A protein surface that mixes small nonpolar side chains with charged and polar ones poses a chemical problem: a binder must shed water from the first kind without leaving the second buried and unpartnered. Here that surface spans helix and loop on a DUF4248 domain-containing protein from unclassified Bacteroides, and the binder is an antibody Fv. All structures and binding effects described are computed, not measured.

Target sequence: MHQTLTPRSYGVKELASIYFPNIAPASASIRLKRWIRTTPALLTALAETNYRLSSRILTPRQVEIICTEFGQP

Starting Fv: VH: EVQLVESGGGLVQPGGSLRLSCAASGFDISSYSMHWVRQAPGKGLEWVAYIFVSMGSTSYADSVKGRFTISADTSKNTAYLQMNSLRAEDTAVYYCARDDPKIDEDTGIVYLLGAAYWGQGTLVTVSS VL: DIQMTQSPSSLSASVGDRVTITCRASQSIDDYLAWYQQKPGKAPKLLIYSASRLHSGVPSRFSGSRSGTDFTLTISSLQPEDFATYYCQQLYERPRTFGQGTKVEIK

Backbone model:
Amino acid sequence: MHQTLTPRSYGVKELASIYFPNIAPASASIRLKRWIRTTPALLTALAETNYRLSSRILTPRQVEIICTEFGQP
Amino acid sequence: EVQLVESGGGLVQPGGSLRLSCAASGFDISSYSMHWVRQAPGKGLEWVAYIFVSMGSTSYADSVKGRFTISADTSKNTAYLQMNSLRAEDTAVYYCARDDPKIDEDTGIVYLLGAAYWGQGTLVTVSS
Amino acid sequence: DIQMTQSPSSLSASVGDRVTITCRASQSIDDYLAWYQQKPGKAPKLLIYSASRLHSGVPSRFSGSRSGTDFTLTISSLQPEDFATYYCQQLYERPRTFGQGTKVEIK
Repeated sequence: MHQTLTPRSYGVKELASIYFPNIAPASASIRLKRWIRTTPALLTALAETNYRLSSRILTPRQVEIICTEFGQP
Repeated sequence: EVQLVESGGGLVQPGGSLRLSCAASGFDISSYSMHWVRQAPGKGLEWVAYIFVSMGSTSYADSVKGRFTISADTSKNTAYLQMNSLRAEDTAVYYCARDDPKIDEDTGIVYLLGAAYWGQGTLVTVSS
Repeated sequence: DIQMTQSPSSLSASVGDRVTITCRASQSIDDYLAWYQQKPGKAPKLLIYSASRLHSGVPSRFSGSRSGTDFTLTISSLQPEDFATYYCQQLYERPRTFGQGTKVEIK
């Protein structure tokens, strides 16, 4: 059975480390932000939720949007 | 140069079907969200449909839900609006538009511009 | 759905006049509001995004502001090319509803 993320708030480093478990959390965070930044349609969907690239914490809705675009970790 | 060109409009009888095309150039539609907006003669703008092309996520105005289908063919860089069960009130110029975000690099805020790029429109007339 | 109530529906003005157009949202939409200009036979043109930010290439005589759920487009000194119909659009949720439009005519 495919395991999905718990629907809750995540730290950006926390979520990034789930997607990129084999690199340092800071590097994972940079990579996740690069994915987000280079996907205009994802930025559009996140902008609807008051998302900022400088955010350290993601709301449950923002996590859902990211996971839908990039798939479950 | 970003361009959007709608086509496929014309005269159709009530209950009929029509497929509109929005050919995109200067960007890859798989990276963007696309919209259809219509304007009945002498009337205001009405948002019709949305597609998040890479995910295939769609949404529709209540007035067209169940009758219209938005889609995209990324190999042709083209969005479509399939319009079924057409009614006289569907008579309008149909525009496609690209949904654009903008990042303020100083603050990291992501702004939603709305529709910065529009096609020229294509006229659909539904009449007996 | 969020209703956008635009006023006035039309106005007459002379070149050089200060013109103010108002749009009221039926609920909070934060700053998720765009303003468009449309001339007959043409597609709309984006003027203002995020309630108050000027889109690239738009003359500085255009400005936007917000007070709660009331949004205002101001043209500080009307020019001949500004006679057009203006629309607001909320971008907070789908459907992304438009106001009914304000036609600005020559007096």

Heavy- and light-chain residues carry the prefixes H: and L:, numbered sequentially along each chain; target residues have no prefix. The starting Fv, which the model cannot place reliably on the target, is the first working design.

## Mutant 1: H:Tyr32

Phenylalanine in place of H:Tyr32 removes a hydroxyl from CDR-H1, where no contacts can yet be assigned. Predicted binding is about the same, and the replacement is dropped. The pose remains uncertain.

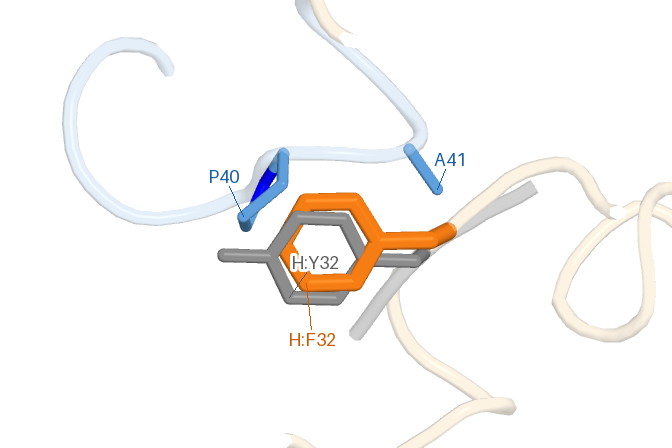
Phenylalanine in place of H:Tyr32 near Pro40 and Ala41, with the old side chain gray, the new one orange and target residues blue. The close-ups each come from a single predicted structure, whose polar contacts are dashed; a bond that most other predictions lack is treated as absent in the text.

## Mutant 2: H:Ser31

Tyrosine in place of H:Ser31 enlarges the neighboring residue, whose partners are also unknown. The ranking hardly moves, so serine stays. The added ring does not settle the pose.

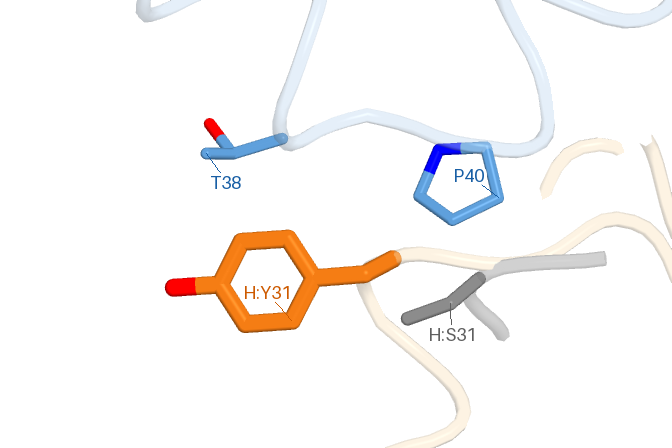
Tyrosine in place of H:Ser31, with Thr38 and Pro40.

## Mutant 3: H:Ile103

Glutamine in place of H:Ile103 puts an amide at a hydrophobic CDR-H3 position with no established contacts. The mutant underperforms in silico and is discarded. Lost nonpolar surface may be the cause, but there is no dependable pose to confirm it.

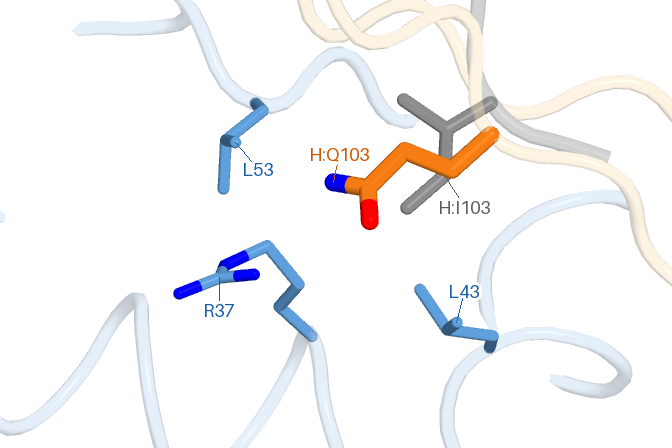
Glutamine in place of H:Ile103, with Arg37, Leu43 and Leu53.

## Mutant 4: H:Ile103 and L:Tyr32

This mutant has leucine in place of H:Ile103 and isoleucine in place of L:Tyr32 in CDR-L1; neither old residue has known partners. The pair is predicted to be tolerated, without benefit, and is not kept. Placement stays unresolved, though the result fits a preference for hydrophobicity at H:103.

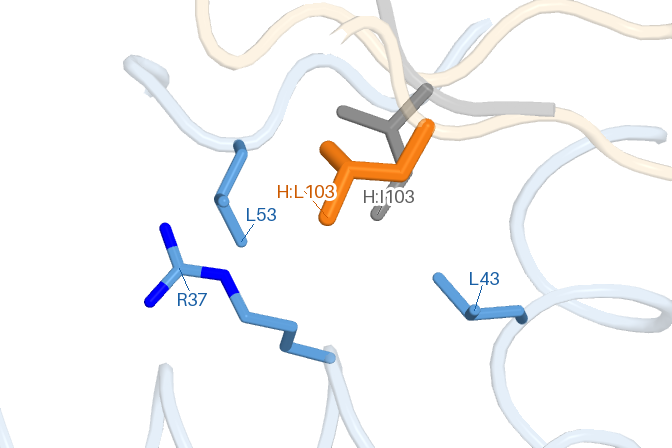
Leucine in place of H:Ile103, with Arg37, Leu43 and Leu53.

## Mutant 5: H:Glu105 and H:Ile109

CDR-H3 receives isoleucine in place of H:Glu105 and leucine in place of H:Ile109, both without assignable contacts so far. The mutant ranks level with the working design, which stands. H:Leu109 lies against Arg52, while H:Ile105 finds no consistent partner.

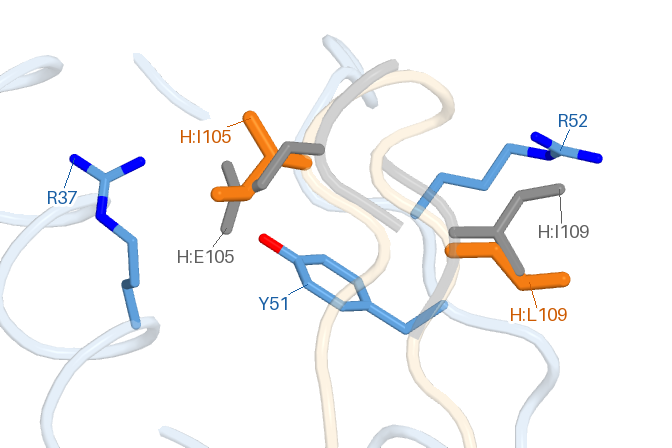
Isoleucine in place of H:Glu105 and leucine in place of H:Ile109, with Arg37, Tyr51 and Arg52.

## Mutant 6: H:Tyr111

Histidine in place of H:Tyr111, whose contacts are undefined, gives CDR-H3 a smaller, more polar ring. The result is a predicted gain, and this becomes the working design. The complex now has a readable interface, yet the histidine makes no persistent contact with the target. Its effect may be indirect, perhaps through loop shape.

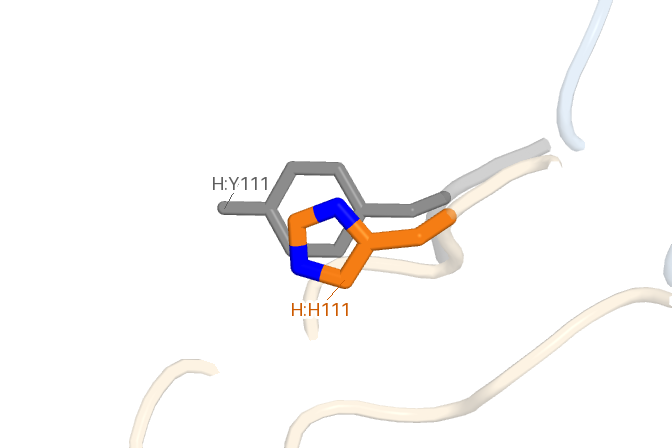
Histidine in place of H:Tyr111, with no target residue close enough to draw.

## Mutant 7: H:Ile109

Leucine in place of H:Ile109, which rests against Arg52, now comes alone. Predicted binding is essentially unchanged, and isoleucine stays. The leucine reaches Asn50 as well as Arg52, and the H:Thr107 backbone hydrogen-bonds to Arg52, but these additions bring no clear advantage.

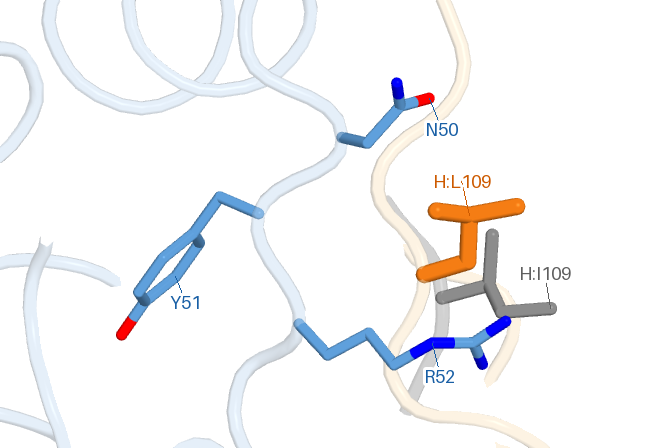
Leucine in place of H:Ile109, with Asn50, Tyr51 and Arg52.

## Mutant 8: H:Pro101

Tyrosine in place of H:Pro101 enlarges a CDR-H3 residue that touches Pro40 and Leu43. The mutant ranks worse and is set aside. Its pose is no longer reliable, so contacts cannot explain the loss; the loop in this background may not accommodate the ring.

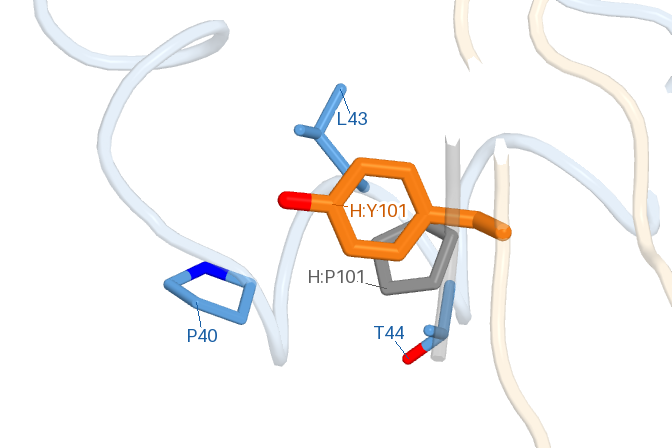
Tyrosine in place of H:Pro101, with Pro40, Leu43 and Thr44.

## Mutant 9: H:Pro101 and L:Arg96

Glutamate in place of H:Pro101 comes with serine in place of L:Arg96. The proline contacts Pro40 and Leu43, and the CDR-L3 arginine forms a salt bridge with Glu48. A large predicted loss follows, and both are rejected. No trustworthy pose remains. Putting a charge beside nonpolar residues and removing a salt bridge could each hurt, and their shares cannot be separated.

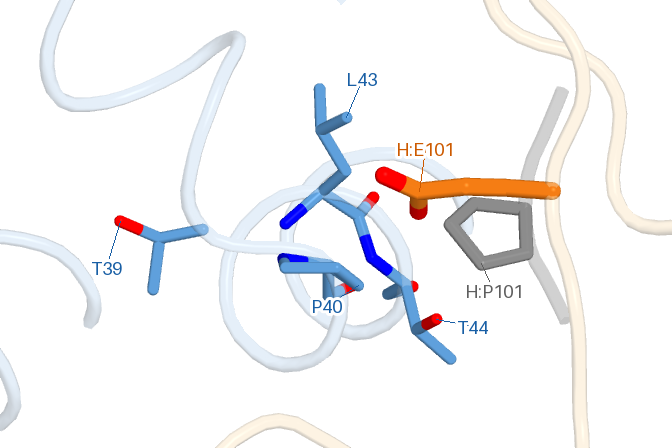
Glutamate in place of H:Pro101, laid onto the earlier design's pose, with Thr39, Pro40, Leu43 and Thr44.

## Mutant 10: H:Ile103 and L:Tyr32

Leucine in place of H:Ile103 is paired with phenylalanine in place of L:Tyr32. The isoleucine touches Arg37, Leu43 and Leu53; the tyrosine sits against Ala47 and hydrogen-bonds to its backbone and to Asn50. There is no appreciable change in rank, and neither is kept.

The leucine loses Leu43, and the phenylalanine retains only nonpolar contact with Asn50. Elsewhere, H:Ser31 and H:Phe52 gain contacts around Ala41 and Thr44, while H:Ser54, H:Pro101 and H:Leu112 lose theirs with Glu69, Pro40 and Thr44, respectively. These shifts may roughly cancel.

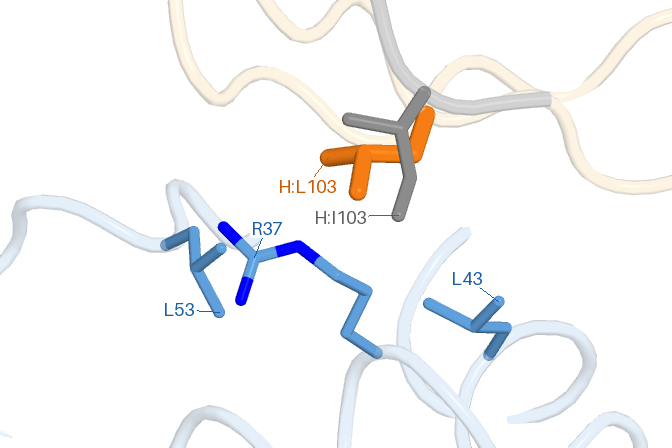
Leucine in place of H:Ile103, with Arg37, Leu43 and Leu53.

## Mutant 11: H:Asp99

Histidine in place of H:Asp99 removes a CDR-H3 charge that only grazes Thr44. It is predicted to be tolerated but no better, so aspartate remains. The histidine has no stable partner, and the pose shifts: H:Ser31 trades its backbone hydrogen bond with Ala41 for one with Thr44 and leans on Pro40 and Ala41, while H:Phe52 leaves Ala41 and H:Ser54 leaves Glu69.

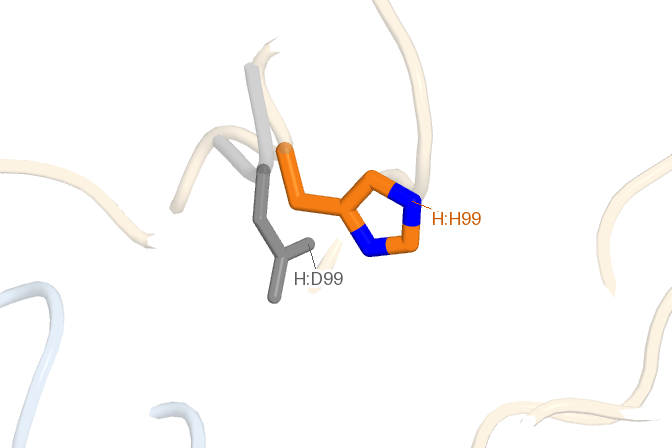
Histidine in place of H:Asp99, with the old binder laid onto the new pose and no target residue close enough to draw.

## Mutant 12: H:Ile109 and L:Tyr32

This mutant combines leucine in place of H:Ile109, beside Arg52, with phenylalanine in place of L:Tyr32, the hydrogen-bonding partner of Ala47 and Asn50. It outperforms the working design in silico, and both replacements are carried forward.

The leucine spans Asn50 and Arg52, and the phenylalanine lies across Ala47, Glu48 and Asn50. The H:Thr107 backbone gains hydrogen bonds to Arg52 and Ser54, and H:Val110 pairs backbone to backbone with Tyr51, although H:Phe52 loses Ala41. CDR-H3 probably seats better along the target's loop. Leucine alone is neutral and phenylalanine is untested alone, so the credit belongs to the pair.

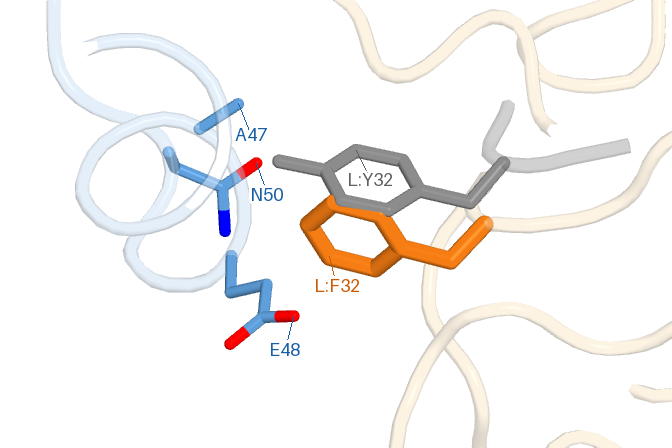
Phenylalanine in place of L:Tyr32, with Ala47, Glu48 and Asn50.

## Mutant 13: H:Pro101

Tyrosine in place of H:Pro101, the neighbor of Pro40 and Leu43, returns in the updated background. Predicted binding is much stronger, and the mutant becomes the working design.

The ring covers Pro40, Leu43 and Thr44, and H:Ser31 and H:Phe52 close onto Ala41. This apparently outweighs H:Asp99 approaching the like-charged Glu48 and the loss of contacts between H:Ser54 and Glu69, H:Ile103 and Arg37, and H:Leu112 and Thr44. The background differs from that of mutant 8 only by H:Leu109 and L:Phe32, which may position the loop so that the ring fits.

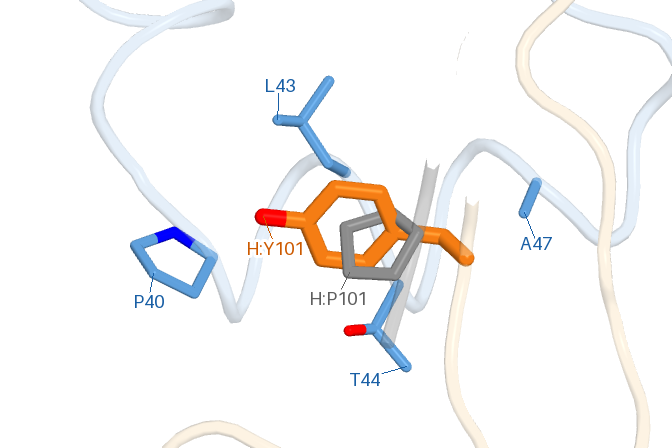
Tyrosine in place of H:Pro101, with Pro40, Leu43, Thr44 and Ala47.

## Mutant 14: L:Arg94 and L:Arg96

CDR-L3 takes leucine in place of both L:Arg94 and L:Arg96, each a salt-bridge partner of Glu48. The change is predicted to be severely damaging, and the arginines stay. The model can no longer place the Fv with confidence. Leucine cannot compensate a carboxylate, so, as in mutant 9, lost charge pairing is a plausible cause, though neither arginine is tested alone.

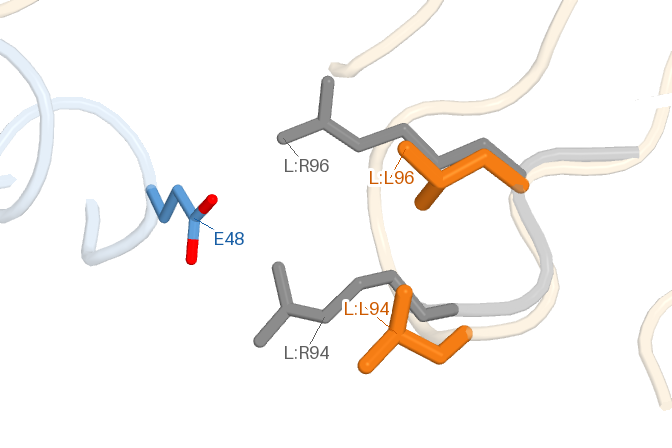
Leucine in place of L:Arg94 and L:Arg96, laid onto the earlier design's pose, with Glu48.

## Mutant 15: H:Ser31 and H:His111

Aspartate in place of H:Ser31 accompanies asparagine in place of H:His111. The serine nestles against Ala41, with a hydrogen bond between their backbones, and the histidine just brushes Ala47. The mutant ranks far worse and is discarded.

The aspartate instead meets Pro40 and hydrogen-bonds through its backbone to Thr44, the asparagine still skims Ala47, and H:Glu105 loses its salt bridge with Arg37. A carboxylate may be costly beside this nonpolar patch, or asparagine may undo the histidine's indirect benefit.

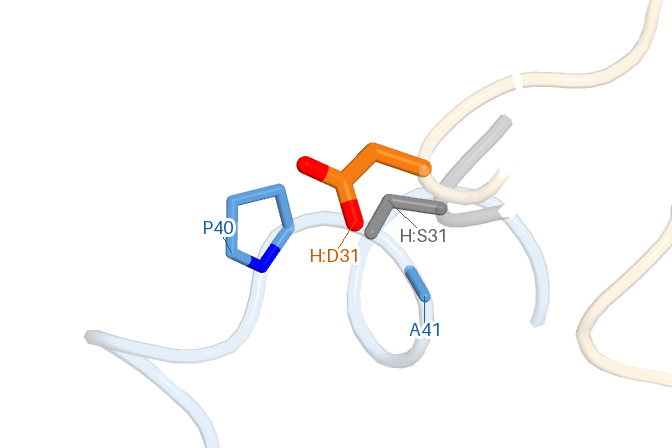
Aspartate in place of H:Ser31, with Pro40 and Ala41.

## What the predictions favor

The best design is mutant 13, carrying H:Tyr101, H:Leu109, H:His111 and L:Phe32. It ranks far better than the start, and its interface is predicted with confidence.

Final Fv: VH: EVQLVESGGGLVQPGGSLRLSCAASGFDISSYSMHWVRQAPGKGLEWVAYIFVSMGSTSYADSVKGRFTISADTSKNTAYLQMNSLRAEDTAVYYCARDDYKIDEDTGLVHLLGAAYWGQGTLVTVSS VL: DIQMTQSPSSLSASVGDRVTITCRASQSIDDFLAWYQQKPGKAPKLLIYSASRLHSGVPSRFSGSRSGTDFTLTISSLQPEDFATYYCQQLYERPRTFGQGTKVEIK

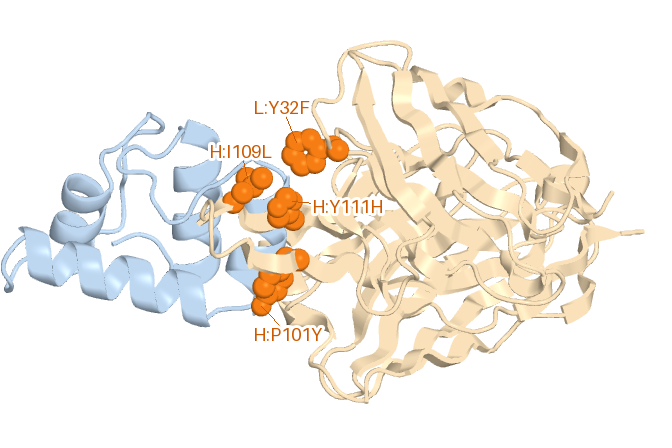
The final complex, with the target pale blue, the binder pale orange and side chains that differ from the start as orange spheres.

Along the target's helical surface, the predictions favor nonpolar cover. H:Tyr101 lies over Pro40, Leu43 and Thr44, flanked by H:Tyr32 at Pro40 and the small H:Ser31 at Ala41. H:Phe52 covers Ala41, Thr44 and Ala45, and H:Met55 reaches Ala45, Ile65, Thr68 and Glu69. H:Ile103 meets Leu43 and Leu53, while H:Val110 and H:Leu112 contact Ala47.

Along the target's loop, they favor backbone pairing, from H:Gly108 to Leu53 and H:Val110 to Tyr51, supported by H:Leu109 and L:Phe32 around Asn50, which also hydrogen-bonds to L:Asp30. Complementary charges complete the interface: L:Arg94 and L:Arg96 for Glu48, and H:Glu105 for Arg37. H:Asp99 near Glu48 remains a possible repulsion.

The predictions argue against glutamine at H:103 and, from paired replacements only, against stripping the CDR-L3 arginines, placing acids near Pro40 and Ala41, or giving up H:His111 for asparagine. They favor the aromatic ring at H:101 only in the company of H:Leu109 and L:Phe32, so these residues are best kept together.